# Mutating a minibinder against a DUF5615 domain-containing protein

The target was a bacterial DUF5615 domain-containing protein.

Target sequence: MRLLIDMNLSPKWADFLEGAGYEATHWSKLGAPDATDPELMTFATSHGYVIITHDLFGAILAATQGMGPSVVQVRADDLDPAAIGPQIVAALHQAGQALTEGALVTVDPARSRITLLPINREISGNANAHTGELPASFNED

Starting binder, the first template: SEEIRKRKLEETMKDLKDRLSDRVEEYVRLKQKYPDKKEILESIAPKMIKMYKNLAKAKEAFKKGDYEKTIEYLKKANKLLKEIVELAKEVRQ

Computed backbone of the complex, before any changes:
Amino acid sequence: MRLLIDMNLSPKWADFLEGAGYEATHWSKLGAPDATDPELMTFATSHGYVIITHDLFGAILAATQGMGPSVVQVRADDLDPAAIGPQIVAALHQAGQALTEGALVTVDPARSRITLLPINREISGNANAHTGELPASFNED
Amino acid sequence: SEEIRKRKLEETMKDLKDRLSDRVEEYVRLKQKYPDKKEILESIAPKMIKMYKNLAKAKEAFKKGDYEKTIEYLKKANKLLKEIVELAKEVRQ
């Protein structure tokens, strides 16, 4: 399981998660800092990453389309690893293999809640994810 | 004051984002619990996407200091939230 940390989270998350035993990389080391959300999602799918993010885009795509990478959505005001890192590690541990099979995991430290929501998606690691555009419903005006 | 107006808009954007997060989690659960309500559920999905887009536009307008546009996008997002809530109730019936 490989972790991709979105631009909306500090690069310190990569070091923290590596110290916890996970392969983790911040997007700033992989691609353009102005990459669009669809570009990030396509990259993550193509390279077998689970996305860790504060934003809703990935969570909505995972929930509505059943396609794209697994997502760990951080629902917290304080996004420093020192504040919420243990809860993120606990969520990764609790989710286990589900994140490689397709899942939306939400972490809400204020409610002391970790929610694991399996999504039914093809596990084959679609090599054409780069050519697979967002579903038509996402491009609705 | 202008500082109070900015704070209220920030609070509204945060509240609507949080409510959308709740609706996304609910949507996944409804899909699992009510597989026979696929048609209604499929009508919710584009509304969540559109609500997200309006919140993104509101945030962009807010950063530019265009508070009138910010309010317009937030009103559109809130209308979509109400529609999503009503459709979710229909799924449960």
């Amino acid at each position: 399981m490989r972790l991709l940390i979105d631009m909306n989270l500090s690069p310190k998350w990569a070091d923290f998660l590596e110290g916890a035993g996970y392969e983790a990389t911040h997007w700033s080391k992989l691609g353009a800092p102005d990459a669009t959300d669809p570009e990030l999602m396509t990259f993550a799918t193509s390279h077998g990453y689970v996305i860790i993010t504060h934003d809703l885009f990935g969570a909505i795509l995972a929930a509505t389309q059943g396609m794209g990478p697994s997502v760990v959505q951080v629902r917290a005001d304080d996004l420093d690893p020192a504040a919420i890192g243990p809860q993120i590690v606990a969520a990764l541990h609790q989710a286990g293999q589900a994140l490689t099979e397709g899942a939306l995991v939400t972490v809400d430290p204020a409610r002391s809640r970790i929610t694991l929501l399996p999504i039914n998606r093809e596990i084959s690691g679609n090599a054409n994810a780069h050519t697979g555009e967002l579903p038509a419903s996402f491009n609705e005006d | 004051s202008e500082e109070i107006r900015k704070r209220k808009l920030e609070e509204t954007m945060k509240d609507l984002k949080d409510r959308l997060s709740d609706r996304v989690e609910e949507y996944v659960r409804l899909k699992q619990k009510y597989p026979d309500k696929k048609e209604i559920l499929e009508s919710i999905a584009p509304k969540m996407i559109k609500m997200y887009k309006n919140l993104a536009k509101a945030k962009e307008a807010f950063k530019k200091g265009d508070y009138e546009k910010t309010i317009e996008y937030l009103k559109k997002a809130n209308k979509l939230l109400k529609e999503i809530v009503e459709l979710a109730k229909e799924v449960r019936q």

All structures and binding effects here are model predictions, and experiments might show otherwise.

## Proline 46 to glutamate

This mutation was predicted to be neutral, and the template was kept. Pro46, in the binder's second helix, had no steady target contact, whereas Glu46 made a backbone hydrogen bond with target Ser137. Losses elsewhere, including binder Tyr52's hydrogen bond to target Asp37, may have offset it.

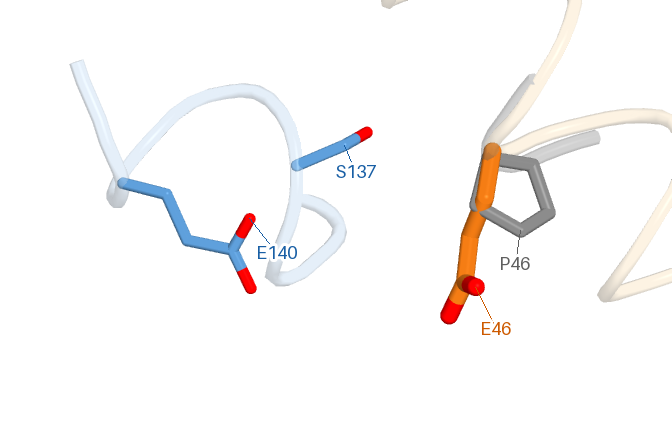
Proline 46 to glutamate, with the old side chain gray, the new one orange, and target Ser137 and Glu140 blue. In every panel, a dashed line is a polar contact in that particular model; the discussion ignores those that don't recur across predictions.

## Glutamine 32 to asparagine

Asparagine came out ahead in the prediction, and this variant became the template. The shorter amide, in the binder's first helix, kept the hydrogen bond to target Pro118's backbone. It also met target Thr131 and formed a backbone hydrogen bond with Arg121, which may have secured this end of the helix.

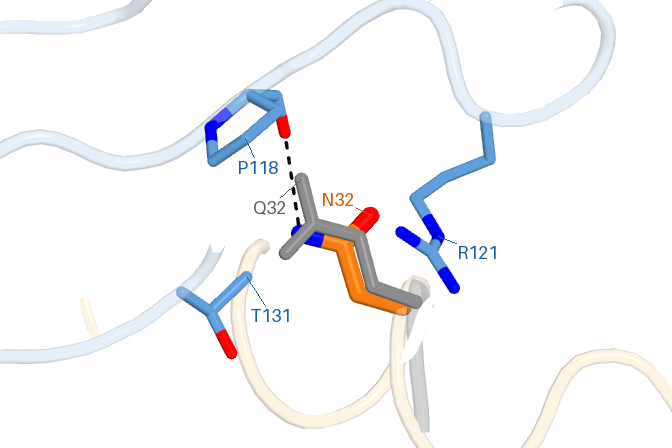
Glutamine 32 to asparagine near target Pro118, Arg121 and Thr131, with the old binder overlaid on the new pose.

## Arginine 29 to tryptophan and asparagine 32 to leucine

The pair was predicted to weaken binding and was dropped. In the first helix, Trp29 lay against target Leu117 and Leu134 but gave up arginine's salt bridge to Glu133. Binder Leu32 touched target Pro118 without hydrogen bonding. Either polar loss could have been responsible.

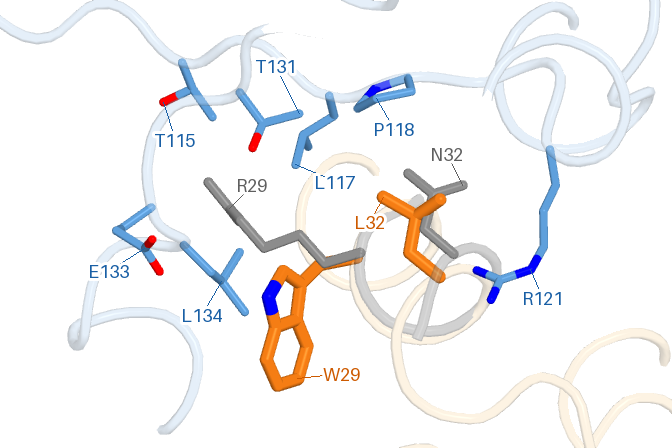
Arginine 29 to tryptophan and asparagine 32 to leucine, near target Leu117, Pro118, Glu133 and Leu134.

## Glutamate 25 to glycine

The glycine variant was expected to be a weaker binder than the template. From the first helix, Glu25 had formed salt bridges with target Arg75 and Arg113, hydrogen bonded to Thr106 and rested against Leu117. Glycine only grazed Leu117, and its flexibility may also have loosened the helix.

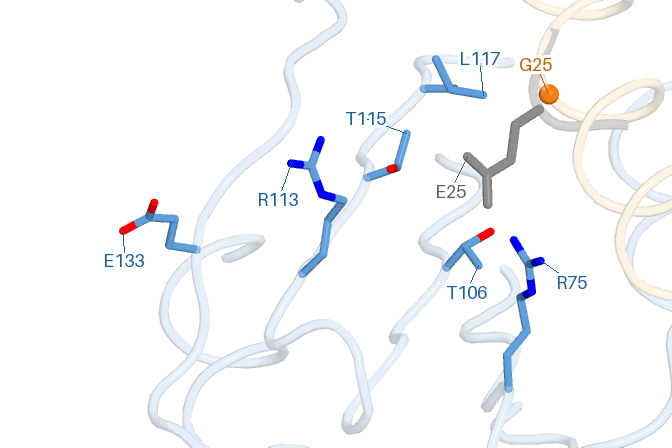
Glutamate 25 to glycine, with target Arg75, Thr106, Arg113 and Leu117.

## Glutamate 25 to phenylalanine

Phenylalanine here was predicted to be strongly deleterious. The ring covered target Leu104, Thr106, Thr115 and Leu117, but glutamate's polar contacts vanished, as did binder Lys14's salt bridge to target Asp77. Since it fared worse than glycine, its bulk probably fitted poorly against these strands.

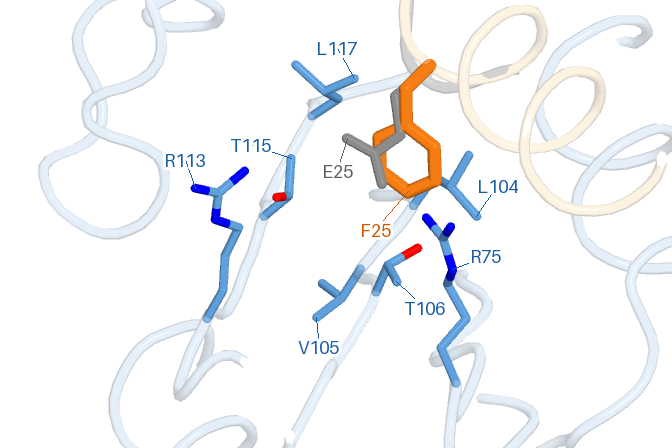
Glutamate 25 to phenylalanine, beside target Leu104, Thr106, Thr115 and Leu117.

## Lysine 17 to threonine

Predicted binding was essentially unchanged, so lysine stayed. In this template, Lys17 of the first helix only brushed target His54 and Leu56, and threonine likewise brushed Leu56. There was apparently little to lose.

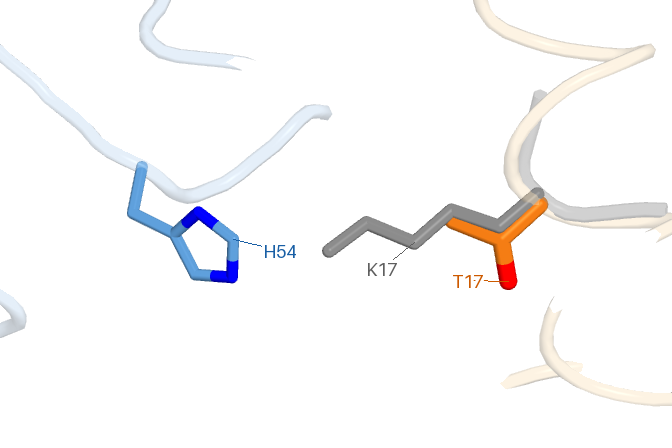
Lysine 17 to threonine, near target His54.

## Tyrosine 52 to histidine

Histidine came out level in the prediction and was not adopted. It kept the second helix's contact with target Phe57 and Ile60, but lost tyrosine's contact with Leu56 and hydrogen bond to Asp55. The packing shared by both rings may have mattered more than that bond.

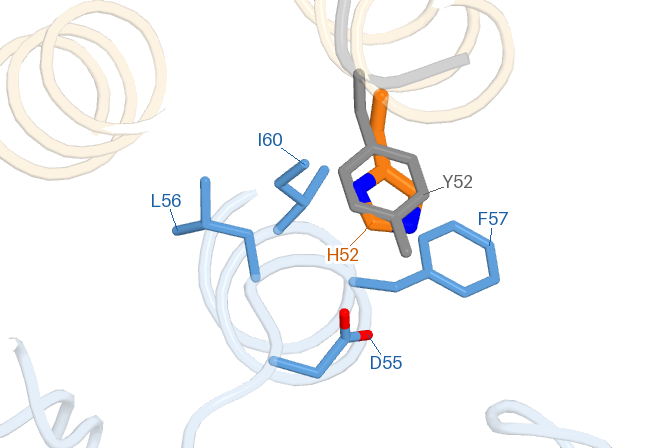
Tyrosine 52 to histidine, with target Asp55, Leu56, Phe57 and Ile60.

## Leucine 20 to isoleucine and valine 24 to isoleucine

Together these mutations were predicted to be beneficial, and both entered the template. In the first helix, Ile20 still lay on target Leu56, while the larger Ile24 reached target Ala59 as well as Ile60. Binder Lys17 also gained contact with target Leu56 and a hydrogen bond to His54's backbone. A snugger hydrophobic fit was plausible, though neither mutation was tested alone.

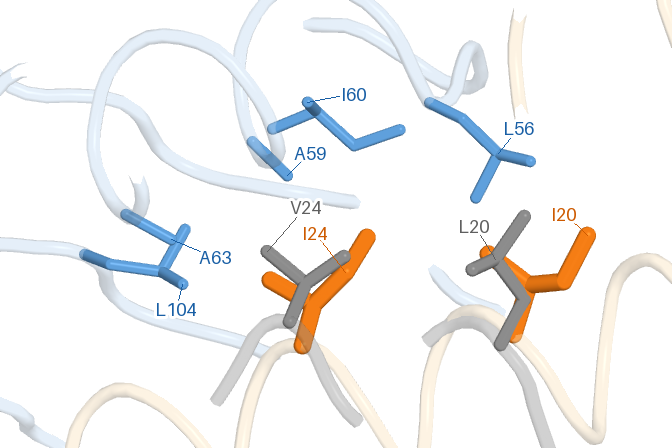
Leucine 20 to isoleucine and valine 24 to isoleucine, with target Leu56, Ala59 and Ile60.

## Lysine 17 to methionine

Methionine fell behind the template in the prediction. It preserved contact with target Leu56 but could not replace lysine's hydrogen bonds to His54. Those bonds were absent when threonine was tried, which may explain why removing lysine carried a cost only now.

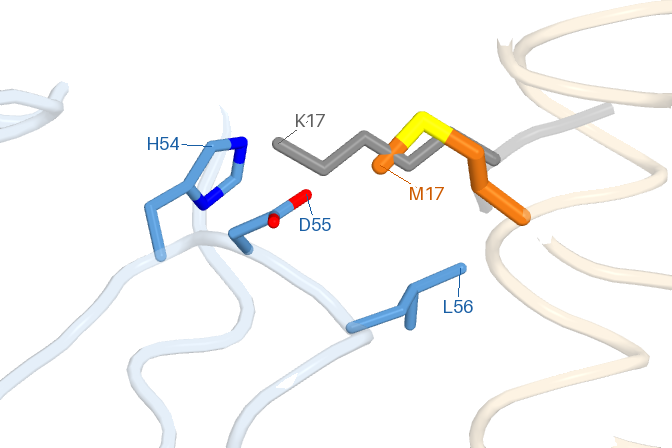
Lysine 17 to methionine, beside target His54, Asp55 and Leu56.

## Isoleucine 24 to valine and asparagine 32 to leucine

This combination was expected to bind more weakly and was set aside. Val24 still reached target Ala59 and Ile60, while Leu32 again lost the hydrogen bond to target Pro118's backbone. The cost could have come from that loss, valine's smaller size, or both.

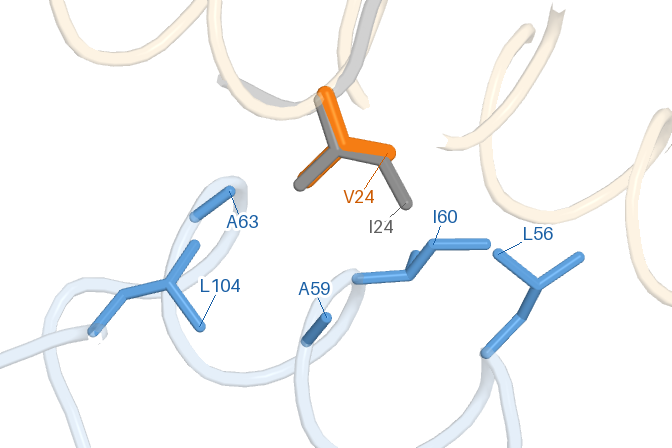
Isoleucine 24 to valine, near target Ala59 and Ile60.

## Glutamate 25 to phenylalanine and lysine 53 to alanine

The prediction put this variant far behind the template. Phe25 again traded salt bridges and a hydrogen bond for packing on the target's strands. In the second helix, Lys53 had touched target Phe138 and bonded to the backbone of Ser137 and Glu140; alanine made no lasting contact. Phenylalanine alone had already fared badly, so alanine's share was unclear.

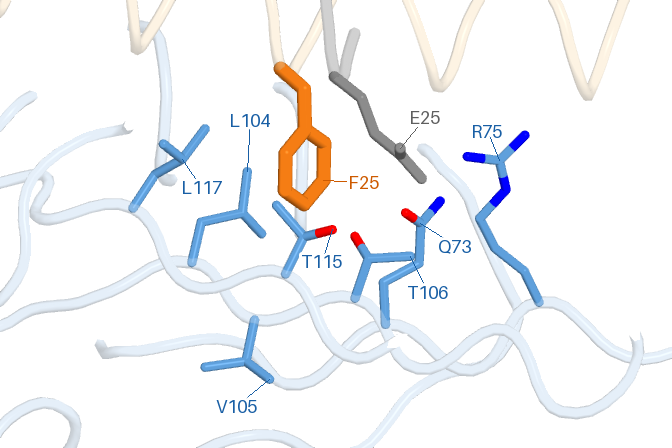
Glutamate 25 to phenylalanine, with target Arg75, Leu104, Val105, Thr106, Thr115 and Leu117.

## Tyrosine 27 to isoleucine

The mutation was predicted to be neutral, and tyrosine remained. Tyr27, in the first helix, had rested on target Ala63 and Thr64, whereas isoleucine scarcely reached Ala63. A new hydrogen bond from binder Lys31 to target Thr64's backbone may have compensated.

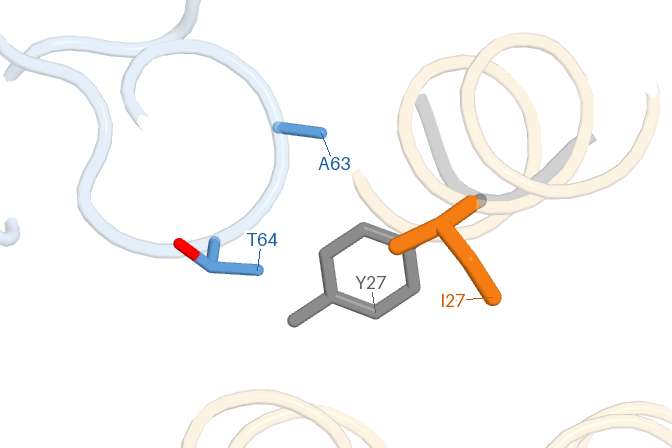
Tyrosine 27 to isoleucine, beside target Ala63 and Thr64.

## Glutamate 25 to isoleucine and isoleucine 49 to phenylalanine

This pair was predicted to strengthen binding and became the template. In the second helix, Ile49 had touched only target Phe138; Phe49 also reached target Phe57, Ile60, Leu61, Gln65 and Pro135, a largely hydrophobic patch suited to an aromatic ring. Binder Ile25 stayed against target Thr106 and Leu117 without glutamate's polar bonds, and binder Asn32 lost its bond to target Pro118. The ring's packing may have outweighed these losses, but the mutations were not tested separately.

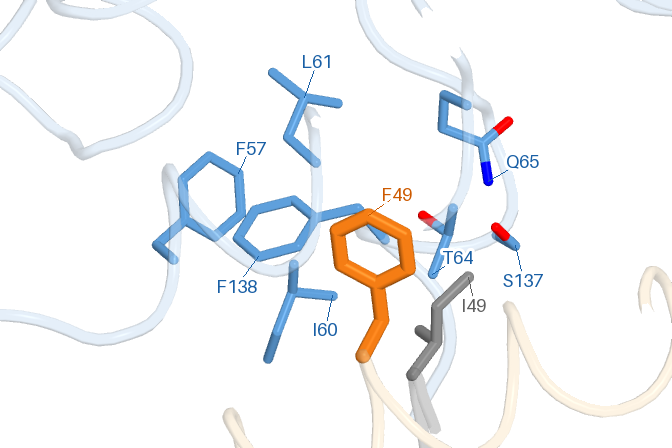
Isoleucine 49 to phenylalanine, among target Phe57, Ile60, Leu61, Gln65 and Phe138.

## Isoleucine 25 to serine and methionine 48 to serine

The double serine variant was expected to be a much weaker binder and was discarded. Ile25 had covered target Thr106 and Leu117, and Met48, in the second helix, had leaned on target Thr64. The small, polar serines hardly reached these residues, suggesting that lost packing was the cause.

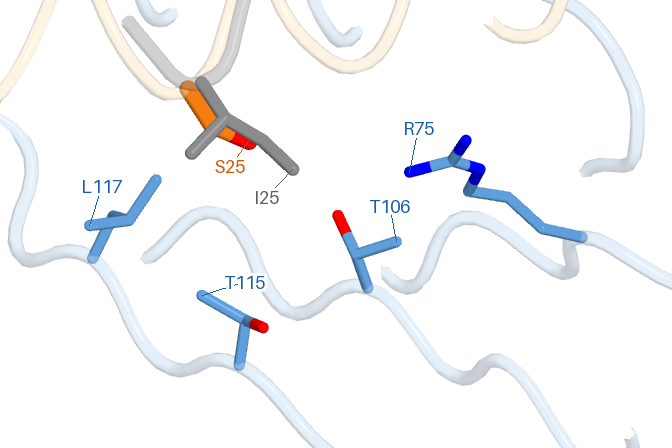
Isoleucine 25 to serine, near target Thr106 and Leu117.

## Serine 21 to alanine

Alanine made no appreciable difference to predicted binding, so the template stood. This first-helix position kept its contact with target Arg75 but lost its hydrogen bond to Gln73, which therefore seemed dispensable.

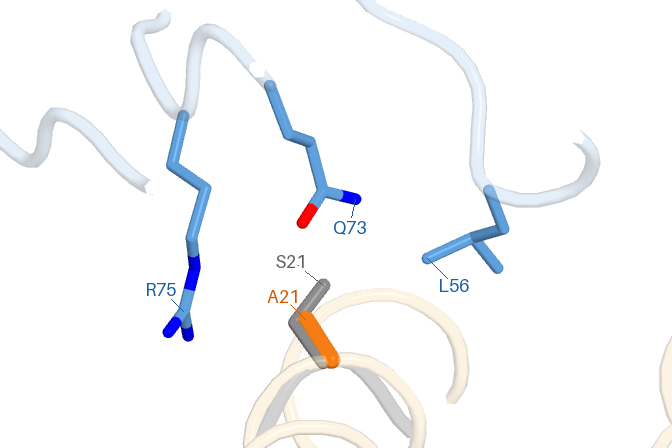
Serine 21 to alanine, with target Leu56, Gln73 and Arg75.

## Aspartate 22 to alanine and tyrosine 27 to threonine

These mutations were predicted to be deleterious and were not kept. Ala22 lost the first helix's salt bridge to target Arg75, and binder Asp18's backbone hydrogen bond to that arginine also disappeared. Thr27 only skimmed target Ala63 and Thr64. Because isoleucine had been tolerated at 27, the lost charge pair seemed the likelier cause.

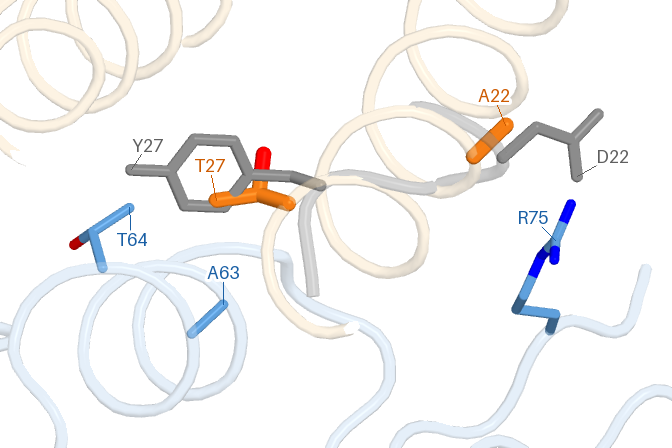
Aspartate 22 to alanine and tyrosine 27 to threonine, with target Ala63, Thr64 and Arg75.

## Aspartate 22 to phenylalanine and lysine 57 to arginine

The variant came out behind the template in the prediction. Binder Arg57, in the second helix, preserved lysine's salt bridge to target Asp141, whereas Phe22 lost the bridge to target Arg75 and found no steady partner. This again pointed to Asp22, without isolating it.

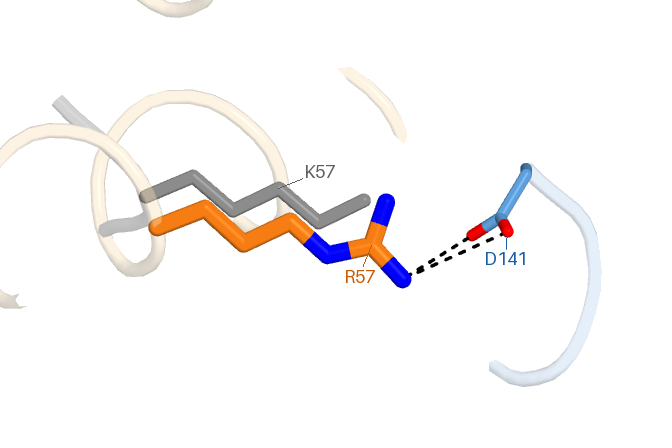
Lysine 57 to arginine, beside target Asp141.

## Aspartate 22 to glutamine and tyrosine 27 to leucine

This pair was predicted to weaken binding greatly and was rejected. The template's Asp22 had paired with target Arg75, and its Tyr27 had covered target Ala63 and Thr64. Glutamine lacks aspartate's charge, but the variant could not be placed reliably on the target, so its contacts offered no explanation.

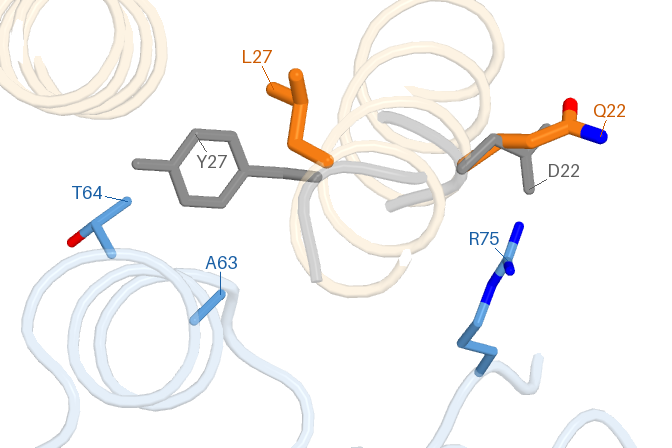
Aspartate 22 to glutamine and tyrosine 27 to leucine, overlaid on the template's pose near target Ala63, Thr64 and Arg75.

## The final design and what the target favors

The best design carried leucine 20 to isoleucine, valine 24 to isoleucine, glutamate 25 to isoleucine, glutamine 32 to asparagine and isoleucine 49 to phenylalanine. It came out far ahead of the start in the prediction, with a confidently modelled interface.

Final sequence: SEEIRKRKLEETMKDLKDRISDRIIEYVRLKNKYPDKKEILESIAPKMFKMYKNLAKAKEAFKKGDYEKTIEYLKKANKLLKEIVELAKEVRQ

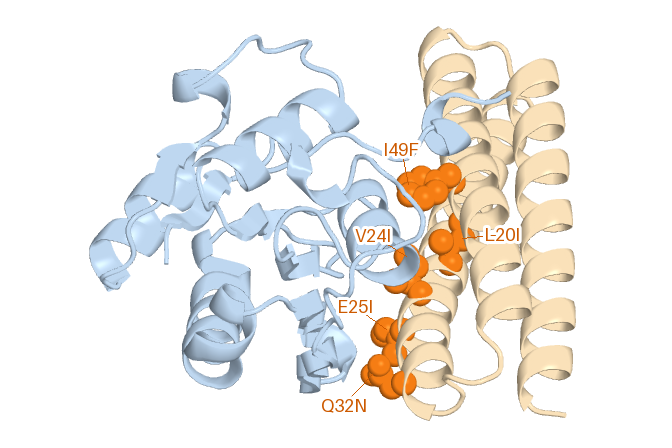
The final complex, with the target pale blue, the binder pale orange and side chains that differ from the start as orange spheres.

The predictions favored a hydrophobic face spread over two binder helices. Isoleucines at 20 and 24 covered target Leu56, Ala59 and Ile60, while rings at 49 and 52 met target Phe57, Ile60 and Phe138. Binder position 25 seemed to need a medium-sized side chain against target Thr106 and Leu117: glutamate served, as did isoleucine alongside Phe49.

Around that face, the favored design kept Asp22 opposite target Arg75 and Lys17 within hydrogen-bonding reach of target His54. Asparagine was preferred to glutamine at 32, although its bond to target Pro118 did not persist. Binder positions 21, 27, 46 and 52 each tolerated a substitution.

The predictions argued against glycine or phenylalanine at 25 and methionine at 17. Less directly, through paired mutations, they also disfavored serines at 25 and 48, leucine at 32, and removing the negative charge at 22.